Nanobody design against an ABM domain-containing protein

The target is an ABM domain-containing protein from Nocardiopsaceae: MNPVALVISIRVLPGRRDAFLRGISRNAANALRHEPGCRRFDVVGDPTDENAFWVYEVFADEDALAAHRRTPHFLRWQREKAELVVPDSQVDRLGPLLVGGA

The starting nanobody, numbered sequentially along its chain, is: QVQLVESGGGLVQPGGSLRLSCAASGSISVISYMGWYRQAPGKQRELVAHILDDGAIDYADSVKGRFTISRDNAKNTVYLQMNSLKPEDTAVYYCNENYLKVLSAPERIYRWKTSWGQGTQVTVSS

A model of the two together, with the target as the first chain:
Amino acid sequence: MNPVALVISIRVLPGRRDAFLRGISRNAANALRHEPGCRRFDVVGDPTDENAFWVYEVFADEDALAAHRRTPHFLRWQREKAELVVPDSQVDRLGPLLVGGA
Amino acid sequence: QVQLVESGGGLVQPGGSLRLSCAASGSISVISYMGWYRQAPGKQRELVAHILDDGAIDYADSVKGRFTISRDNAKNTVYLQMNSLKPEDTAVYYCNENYLKVLSAPERIYRWKTSWGQGTQVTVSS
Repeated sequence: MNPVALVISIRVLPGRRDAFLRGISRNAANALRHEPGCRRFDVVGDPTDENAFWVYEVFADEDALAAHRRTPHFLRWQREKAELVVPDSQVDRLGPLLVGGA
Repeated sequence: QVQLVESGGGLVQPGGSLRLSCAASGSISVISYMGWYRQAPGKQRELVAHILDDGAIDYADSVKGRFTISRDNAKNTVYLQMNSLKPEDTAVYYCNENYLKVLSAPERIYRWKTSWGQGTQVTVSS
């Protein structure tokens, strides 16, 4: 059974970049530390636009992704994002991880 | 597009109670978080409570122990029971839904969307 990869594009409101990075770093750390099914959580910047980001997440399976979205740290992060992220700018692309690291 | 209709606001004395409700229609979501934000005059809108369709809940610290959020999935309706109301709870309360909209089912592409109600006034005054 292949892990589930989640490729996210997201844009941050002007002046909110540092707060965004602090908040998503806490969400990522909690996911990696406390969720057995979270395998990877990377935040990637766009060198041409400091308010544009890609987020790469890997979960053991679909159930692990669903569990992630029910955690207190995810719900807290969802609420924090409302003041940091350009409305409706987050697009999630899901797929099986066919080739990846250890 | 999801449409949200709030009701249940009003004027109440300190220590009193109110129950807000919000009915959602037109949902095309894979995952749905419904809840309440509030905005006092001259202040930014702030979260009060969110509830996921399977019952997971998040409350703002300022309302924990006093407010209770619940959800009736059959009616697609969220409720906020507000007890021990204080003057600082005075605000316009907005129903909110955050949901995944399917952009492409075969390609599994989704957009996180937000919908807002028109708001209902809650006033706590002696």

Every structure and every effect on binding here is computed, a judgment from the modelled interface rather than a measurement.

Trial 1. We begin with L103F+I109N, both in the binder's CDR3. Leu103 grazes the target's Val91, and Ile109 rests against its Arg93. The predicted effect is strongly negative, so the starting design remains the incumbent, our best so far. No reliable binding arrangement emerges, and we cannot tell which swap is responsible.

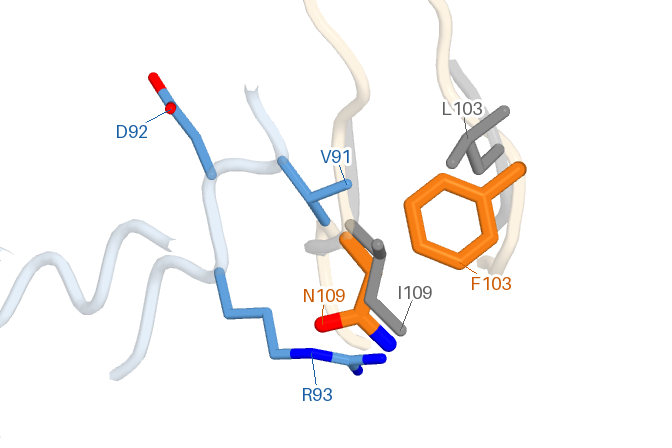
L103F+I109N near the target's Val91, Asp92 and Arg93, with old side chains in gray, new ones in orange and target residues in blue. Here and below, any dashes link polar atoms that lie close in one sampled model; the description keeps to bonds found in a majority of the models.

Trial 2. K113G removes a CDR3 lysine that lies against the target's Asp88 and forms a salt bridge with it. The swap is computed to be favorable and is carried forward. Gly113 hardly reaches Asp88, but the binder's Leu52, Asn98 and Leu103 gain contacts with the target's Leu75, Gln78 and Val91, respectively, while a few others fade. Perhaps a more flexible loop settles differently.

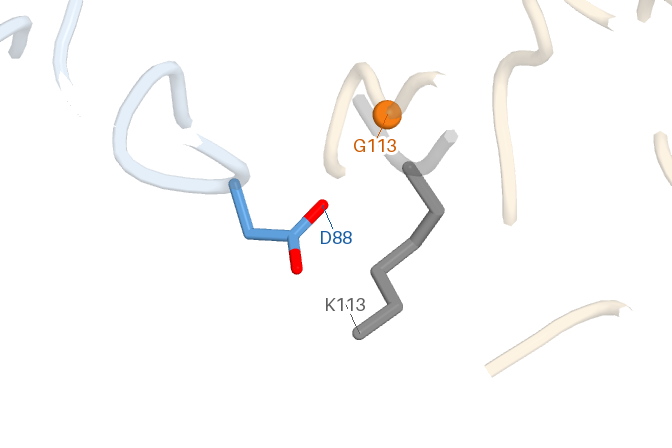
K113G beside the target's Asp88.

Trial 3. Now take N98I+Y110L, in CDR3. Asn98 hydrogen-bonds to the target's Gln78, while Tyr110 pairs backbone to backbone with its Asp92 and leans on its Leu94. The pair is computed to be highly unfavorable, and the incumbent stays. The binder can no longer be placed with confidence, so there are no new contacts to help us divide the blame.

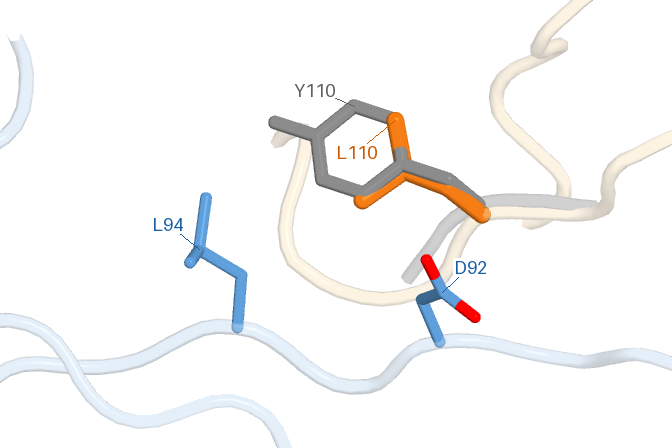
Y110L with the target's Asp92 and Leu94.

Trial 4. In L100F+R111I, CDR3's Leu100 starts out brushing the target's Arg69, and Arg111 lies against its Asp88. The predicted effect is negative, and we keep neither swap. Phe100 presses more fully on Arg69 and Ile111 still meets Asp88, but the binder's Asn98 loses its hydrogen bond. Trading a positive side chain for a hydrocarbon beside an aspartate may cost something, though this pair cannot establish that.

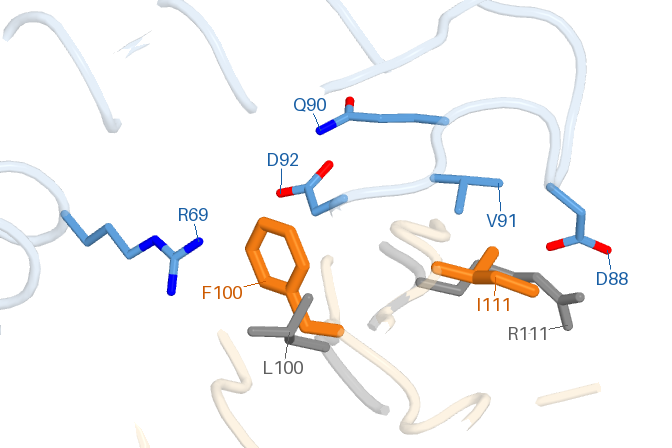
L100F+R111I among the target's Arg69, Asp88, Gln90, Val91 and Asp92.

Trial 5. N98L alone replaces the CDR3 asparagine that hydrogen-bonds to Gln78 on a target helix. This is computed to be unfavorable, leaving the incumbent in place. Leucine touches Gln78 but has no polar side-chain atoms to bond with it, and the binder's Trp112 loses its backbone pairing with the target's Gln90. Either loss could matter in this particular background.

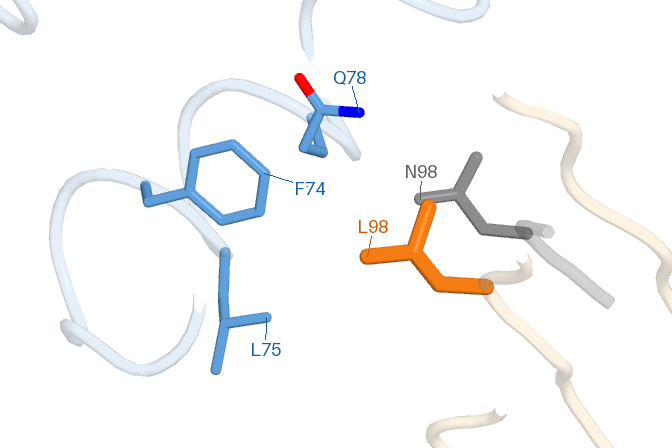
N98L near the target's Phe74, Leu75 and Gln78.

Trial 6. Over in CDR1, I31E changes an isoleucine that only skims the target's Arg69. We get a large negative predicted effect and drop the swap. Glu31 does make a salt bridge with Arg69, but the binder's Asp54 stops nestling against the target's Arg70, and its Asn98 lets go of Gln78. The new charge pair may come at its neighbors' expense.

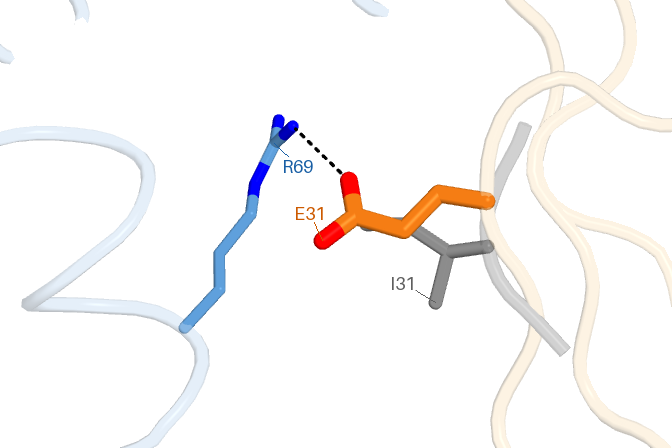
I31E next to the target's Arg69.

Trial 7. Consider R108F. This CDR3 arginine forms a salt bridge with the target's Glu62 and holds its Leu94 through both packing and a backbone hydrogen bond. The swap is computed to be unfavorable and is set aside. Phe108 preserves both interactions with Leu94, which makes the missing salt bridge the likely cost.

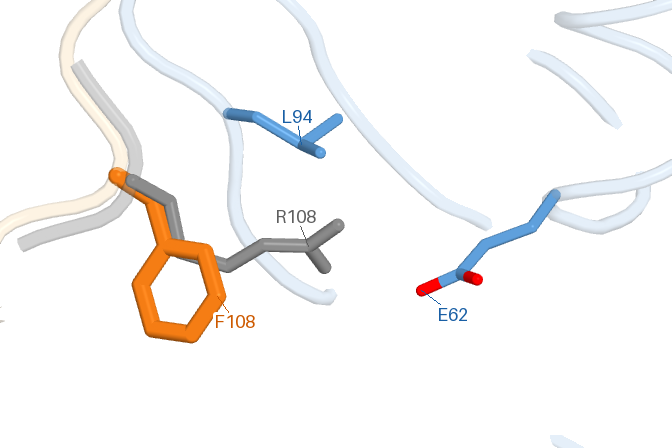
R108F with the target's Glu62 and Leu94.

Trial 8. I31F+R108K alters CDR1's light touch on the target's Arg69 and CDR3's hold on its Glu62 and Leu94. The predicted effect is sharply negative, so the incumbent stands. Lys108 retains the arginine's interactions, salt bridge included. Phe31 settles against Arg69, while the binder's Tyr33 loses its hydrogen bond to that residue's backbone. Crowding by the new ring is plausible, but neither swap is isolated.

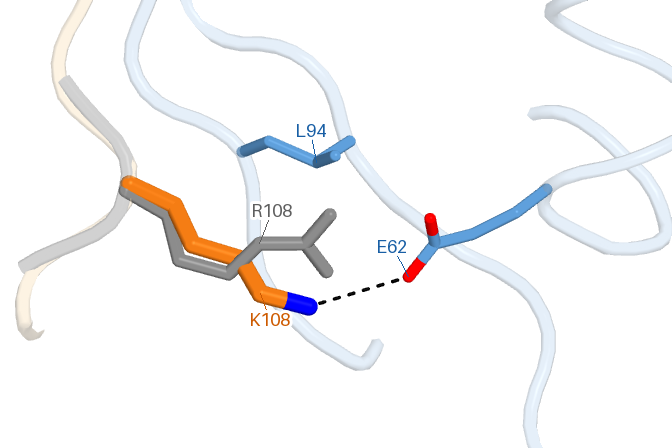
R108K with the target's Glu62 and Leu94.

Trial 9. Next comes Y33D+R111T. CDR1's Tyr33 hydrogen-bonds to the backbone of the target's Arg69 and lies on its Leu75, while CDR3's Arg111 contacts its Asp88. Together the swaps are computed to be unfavorable, and neither is kept. Asp33 scarcely reaches the target's Arg70 and Leu75. Thr111 bonds to the backbone of the target's Gln90, but the binder's Trp112 loses its own pairing there. Aspartate may be too short and polar to replace the ring.

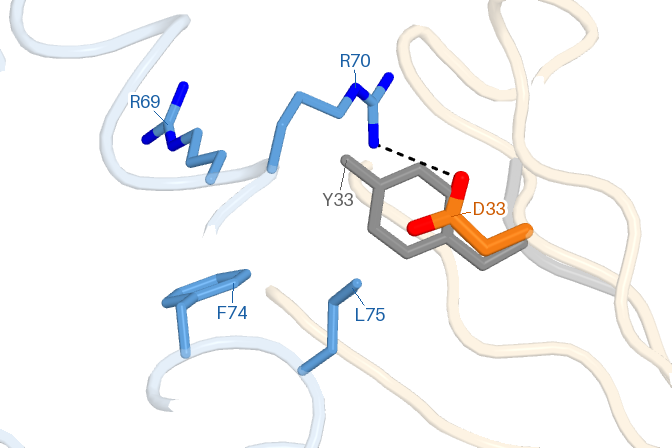
Y33D near the target's Arg69, Arg70, Phe74 and Leu75.

Trial 10. With Y110R we change only the CDR3 tyrosine that pairs with the backbone of the target's Asp92 and covers its Leu94. The result is computed to be very unfavorable, and the incumbent holds. No dependable complex is modelled. Arginine could make the same backbone bond in principle, so the tyrosine side chain itself seems important, perhaps for its fit against the leucine.

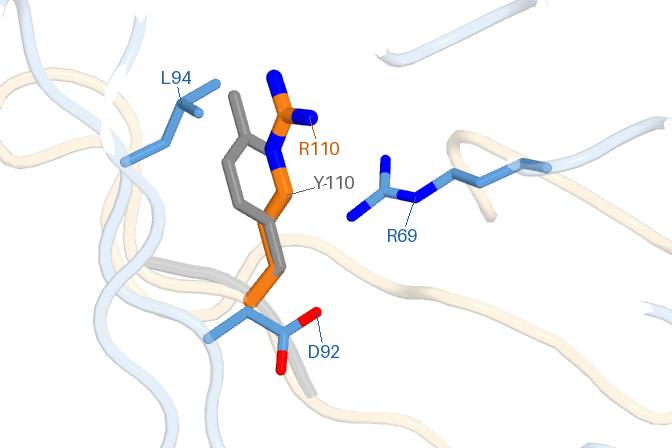
Y110R near the target's Arg69, Asp92 and Leu94.

Trial 11. D54E+G113K lengthens a CDR2 aspartate that is salt-bridged to the target's Arg70, and restores lysine where CDR3's glycine grazes its Asp88. The predicted effect is positive, giving us a new incumbent. Lys113 recovers its salt bridge, and the binder's Tyr33, Tyr37 and His50 gain packing on the target's Phe74, Ala82 and Gln78, respectively. Glu54 has no lasting contact, though the binder's Asp53 pairs with Arg70. This design differs from the start only by D54E, so that swap appears helpful, probably indirectly.

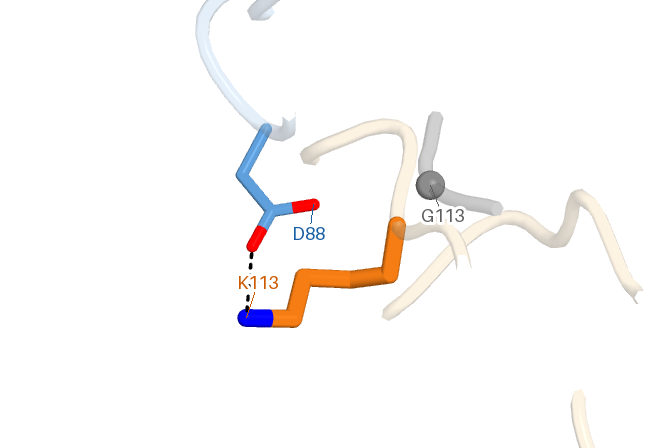
G113K beside the target's Asp88.

Trial 12. R108W returns us to the CDR3 arginine that engages the target's Glu62 and Leu94. Its predicted effect is negative, and we keep arginine. Tryptophan maintains the backbone bond and spreads across the target's Leu94, Gly95 and Pro96, but the salt bridge is gone. As with phenylalanine, an aromatic surface apparently cannot make up for the charge.

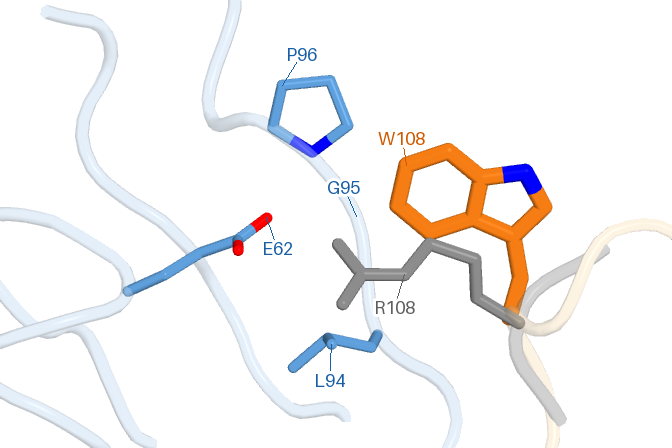
R108W with the target's Glu62, Leu94, Gly95 and Pro96.

Trial 13. In E54D+Y110W, CDR2's Glu54 has no regular partner, and CDR3's Tyr110 sits on the target's Asp92 and Leu94. The combination is computed to be strongly unfavorable and is discarded. Asp54 regains the target's Arg70 as the binder's Asp53 loses it. Trp110 keeps the backbone pairing and the Leu94 contact, and adds packing on Asp92. The larger ring may fit poorly, but undoing D54E could also contribute.

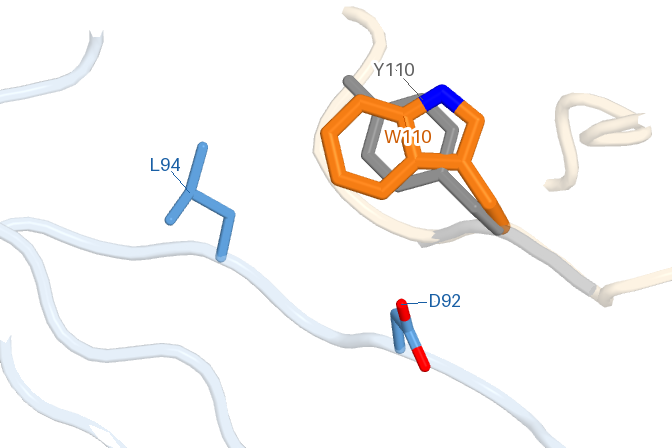
Y110W with the target's Asp92 and Leu94.

Trial 14. R111K swaps one positive residue for another in CDR3. Arg111 hydrogen-bonds to the backbone of the target's Asp88 and lies against Asp88 and Val91. The predicted effect is negative, so the incumbent is unchanged. Lys111 makes only glancing contact with the target's Asp88, Gln90 and Val91. Charge alone seems insufficient; arginine's broad, hydrogen-bonding tip probably suits this spot.

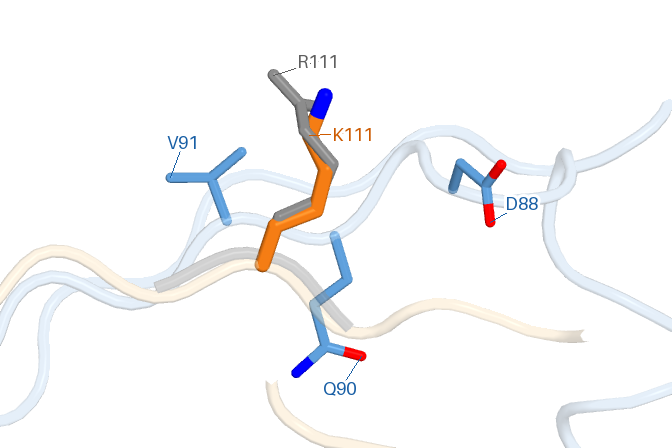
R111K near the target's Asp88, Gln90 and Val91.

Trial 15. Now we try I31V+L100T. CDR1's Ile31 rests on the target's Arg69, and CDR3's Leu100 lightly touches its Arg69 and Asp92. These swaps are computed to be highly unfavorable, and both are dropped. Val31 still meets Arg69, Thr100 has no stable contact, and the binder's Asp53 loses its salt bridge to the target's Arg70. The small local changes do not readily explain so large an effect.

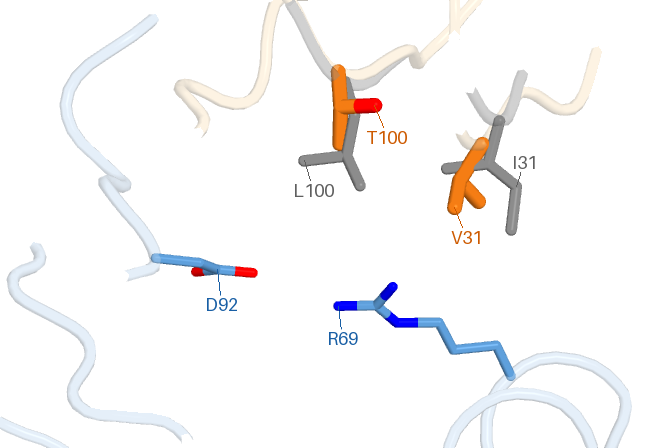
I31V+L100T near the target's Arg69 and Asp92.

Trial 16. D53N+D58G removes two negative charges from CDR2. Asp53 pairs with the target's Arg70, while Asp58 forms a salt bridge with its Arg79 and packs against Leu75 and Arg79. The predicted effect is large and negative, and the incumbent survives. Neither replacement keeps a steady contact, although the binder's Glu54 takes over Arg70. This arginine-rich helical face probably needs one or both aspartates.

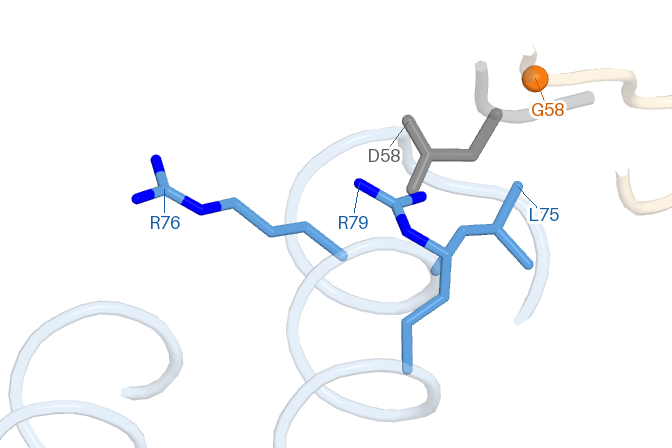
D58G near the target's Leu75, Arg76 and Arg79.

Trial 17. D53E+D58Y changes the same CDR2 aspartates, partners of the target's Arg70 and of its Leu75 and Arg79. This pair is computed to be very unfavorable and is not retained. Glu53 keeps the charge but loses the contact, with the binder's Glu54 again stepping in. Tyr58 lies against Arg79 without a salt bridge. Both reach and charge may matter, though we cannot separate the swaps.

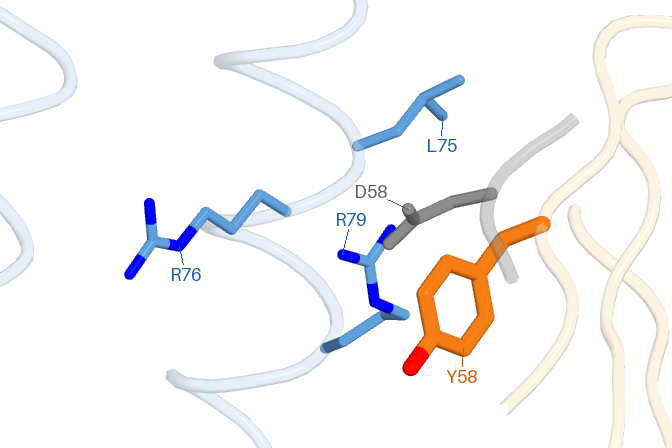
D58Y near the target's Leu75, Arg76 and Arg79.

Trial 18. I31E+N98L combines two swaps we have seen singly. In this incumbent, CDR1's Ile31 leans on the target's Arg69, and CDR3's Asn98 only brushes its Gln78. The predicted effect is positive, and both are carried forward. Glu31 has no persistent contact, Leu98 remains barely in touch with Gln78, and the binder's framework Ala60 gains packing on the target's Arg79. The contacts do not explain the reversal well. Asn98 now has no hydrogen bond to Gln78 to lose, so the changed background may matter, as may the combination.

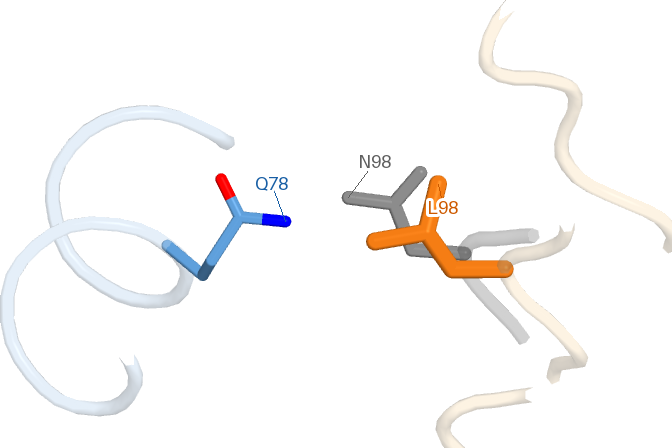
N98L beside the target's Gln78.

Trial 19. Take D58S+I109Y. CDR2's Asp58 touches the target's Leu75, Arg76 and Arg79, with a salt bridge to Arg79, and CDR3's Ile109 rests on its Arg93. The pair is computed to be strongly unfavorable, so the incumbent stays. Ser58 offers only a hydrogen bond to Arg79. Tyr109 reaches the target's Val91 as well as Arg93, but the binder's Tyr110 slips off the target's Leu94. Either the lost charge pair or the disturbed packing could be responsible.

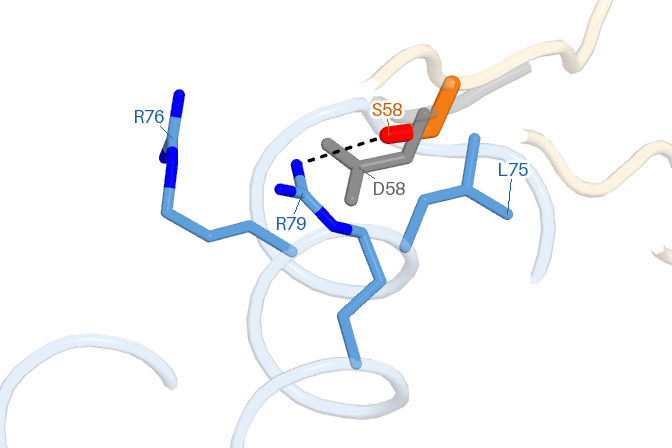
D58S near the target's Leu75, Arg76 and Arg79.

The best design overall comes from trial 18 and carries I31E+D54E+N98L. Its interface is modelled with confidence, and its predicted binding is far better than that of the start.

Its sequence is: QVQLVESGGGLVQPGGSLRLSCAASGSISVESYMGWYRQAPGKQRELVAHILDEGAIDYADSVKGRFTISRDNAKNTVYLQMNSLKPEDTAVYYCNELYLKVLSAPERIYRWKTSWGQGTQVTVSS

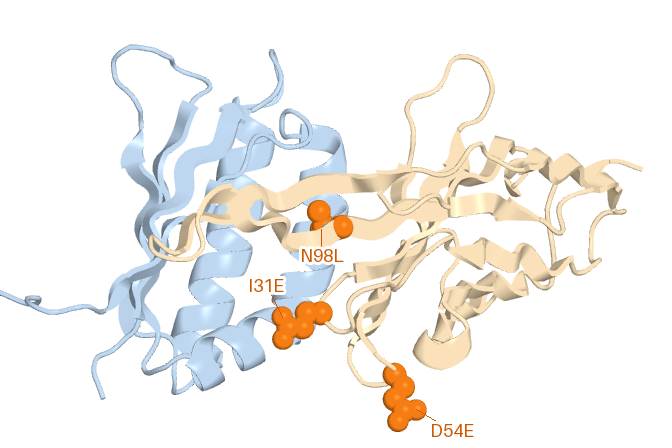
The whole final complex, with the target in pale blue, the binder in pale orange and side chains that differ from the start as orange spheres.

So what does this target want? Along its strand and adjoining loop, from Asp88 to Leu94, the predictions favor a CDR3 that pairs backbone to backbone through the binder's Arg108, Tyr110 and Trp112. They favor a positive charge at binder position 108 for the target's Glu62, tyrosine at 110 over its Leu94, and arginine at 111 beside its Asp88. The binder's Ile109 covers the target's Arg93. Its Lys113 also meets Asp88, although glycine there was favorable in the starting background.

On the helical face, the predictions favor the binder's Asp53 and Asp58 opposite the target's Arg70 and Arg79, with its Tyr33 against Arg69 and Phe74. That evidence is less direct, since those positions changed only in paired swaps.

The predictions argue against aromatics at binder position 108, arginine at 110, lysine at 111 and giving up the aspartates at 53 and 58. They also caution against chasing contacts for their own sake: a new salt bridge can accompany a worse design, while the three retained swaps hardly touch the target, and two of them are favored only together and in a changed background.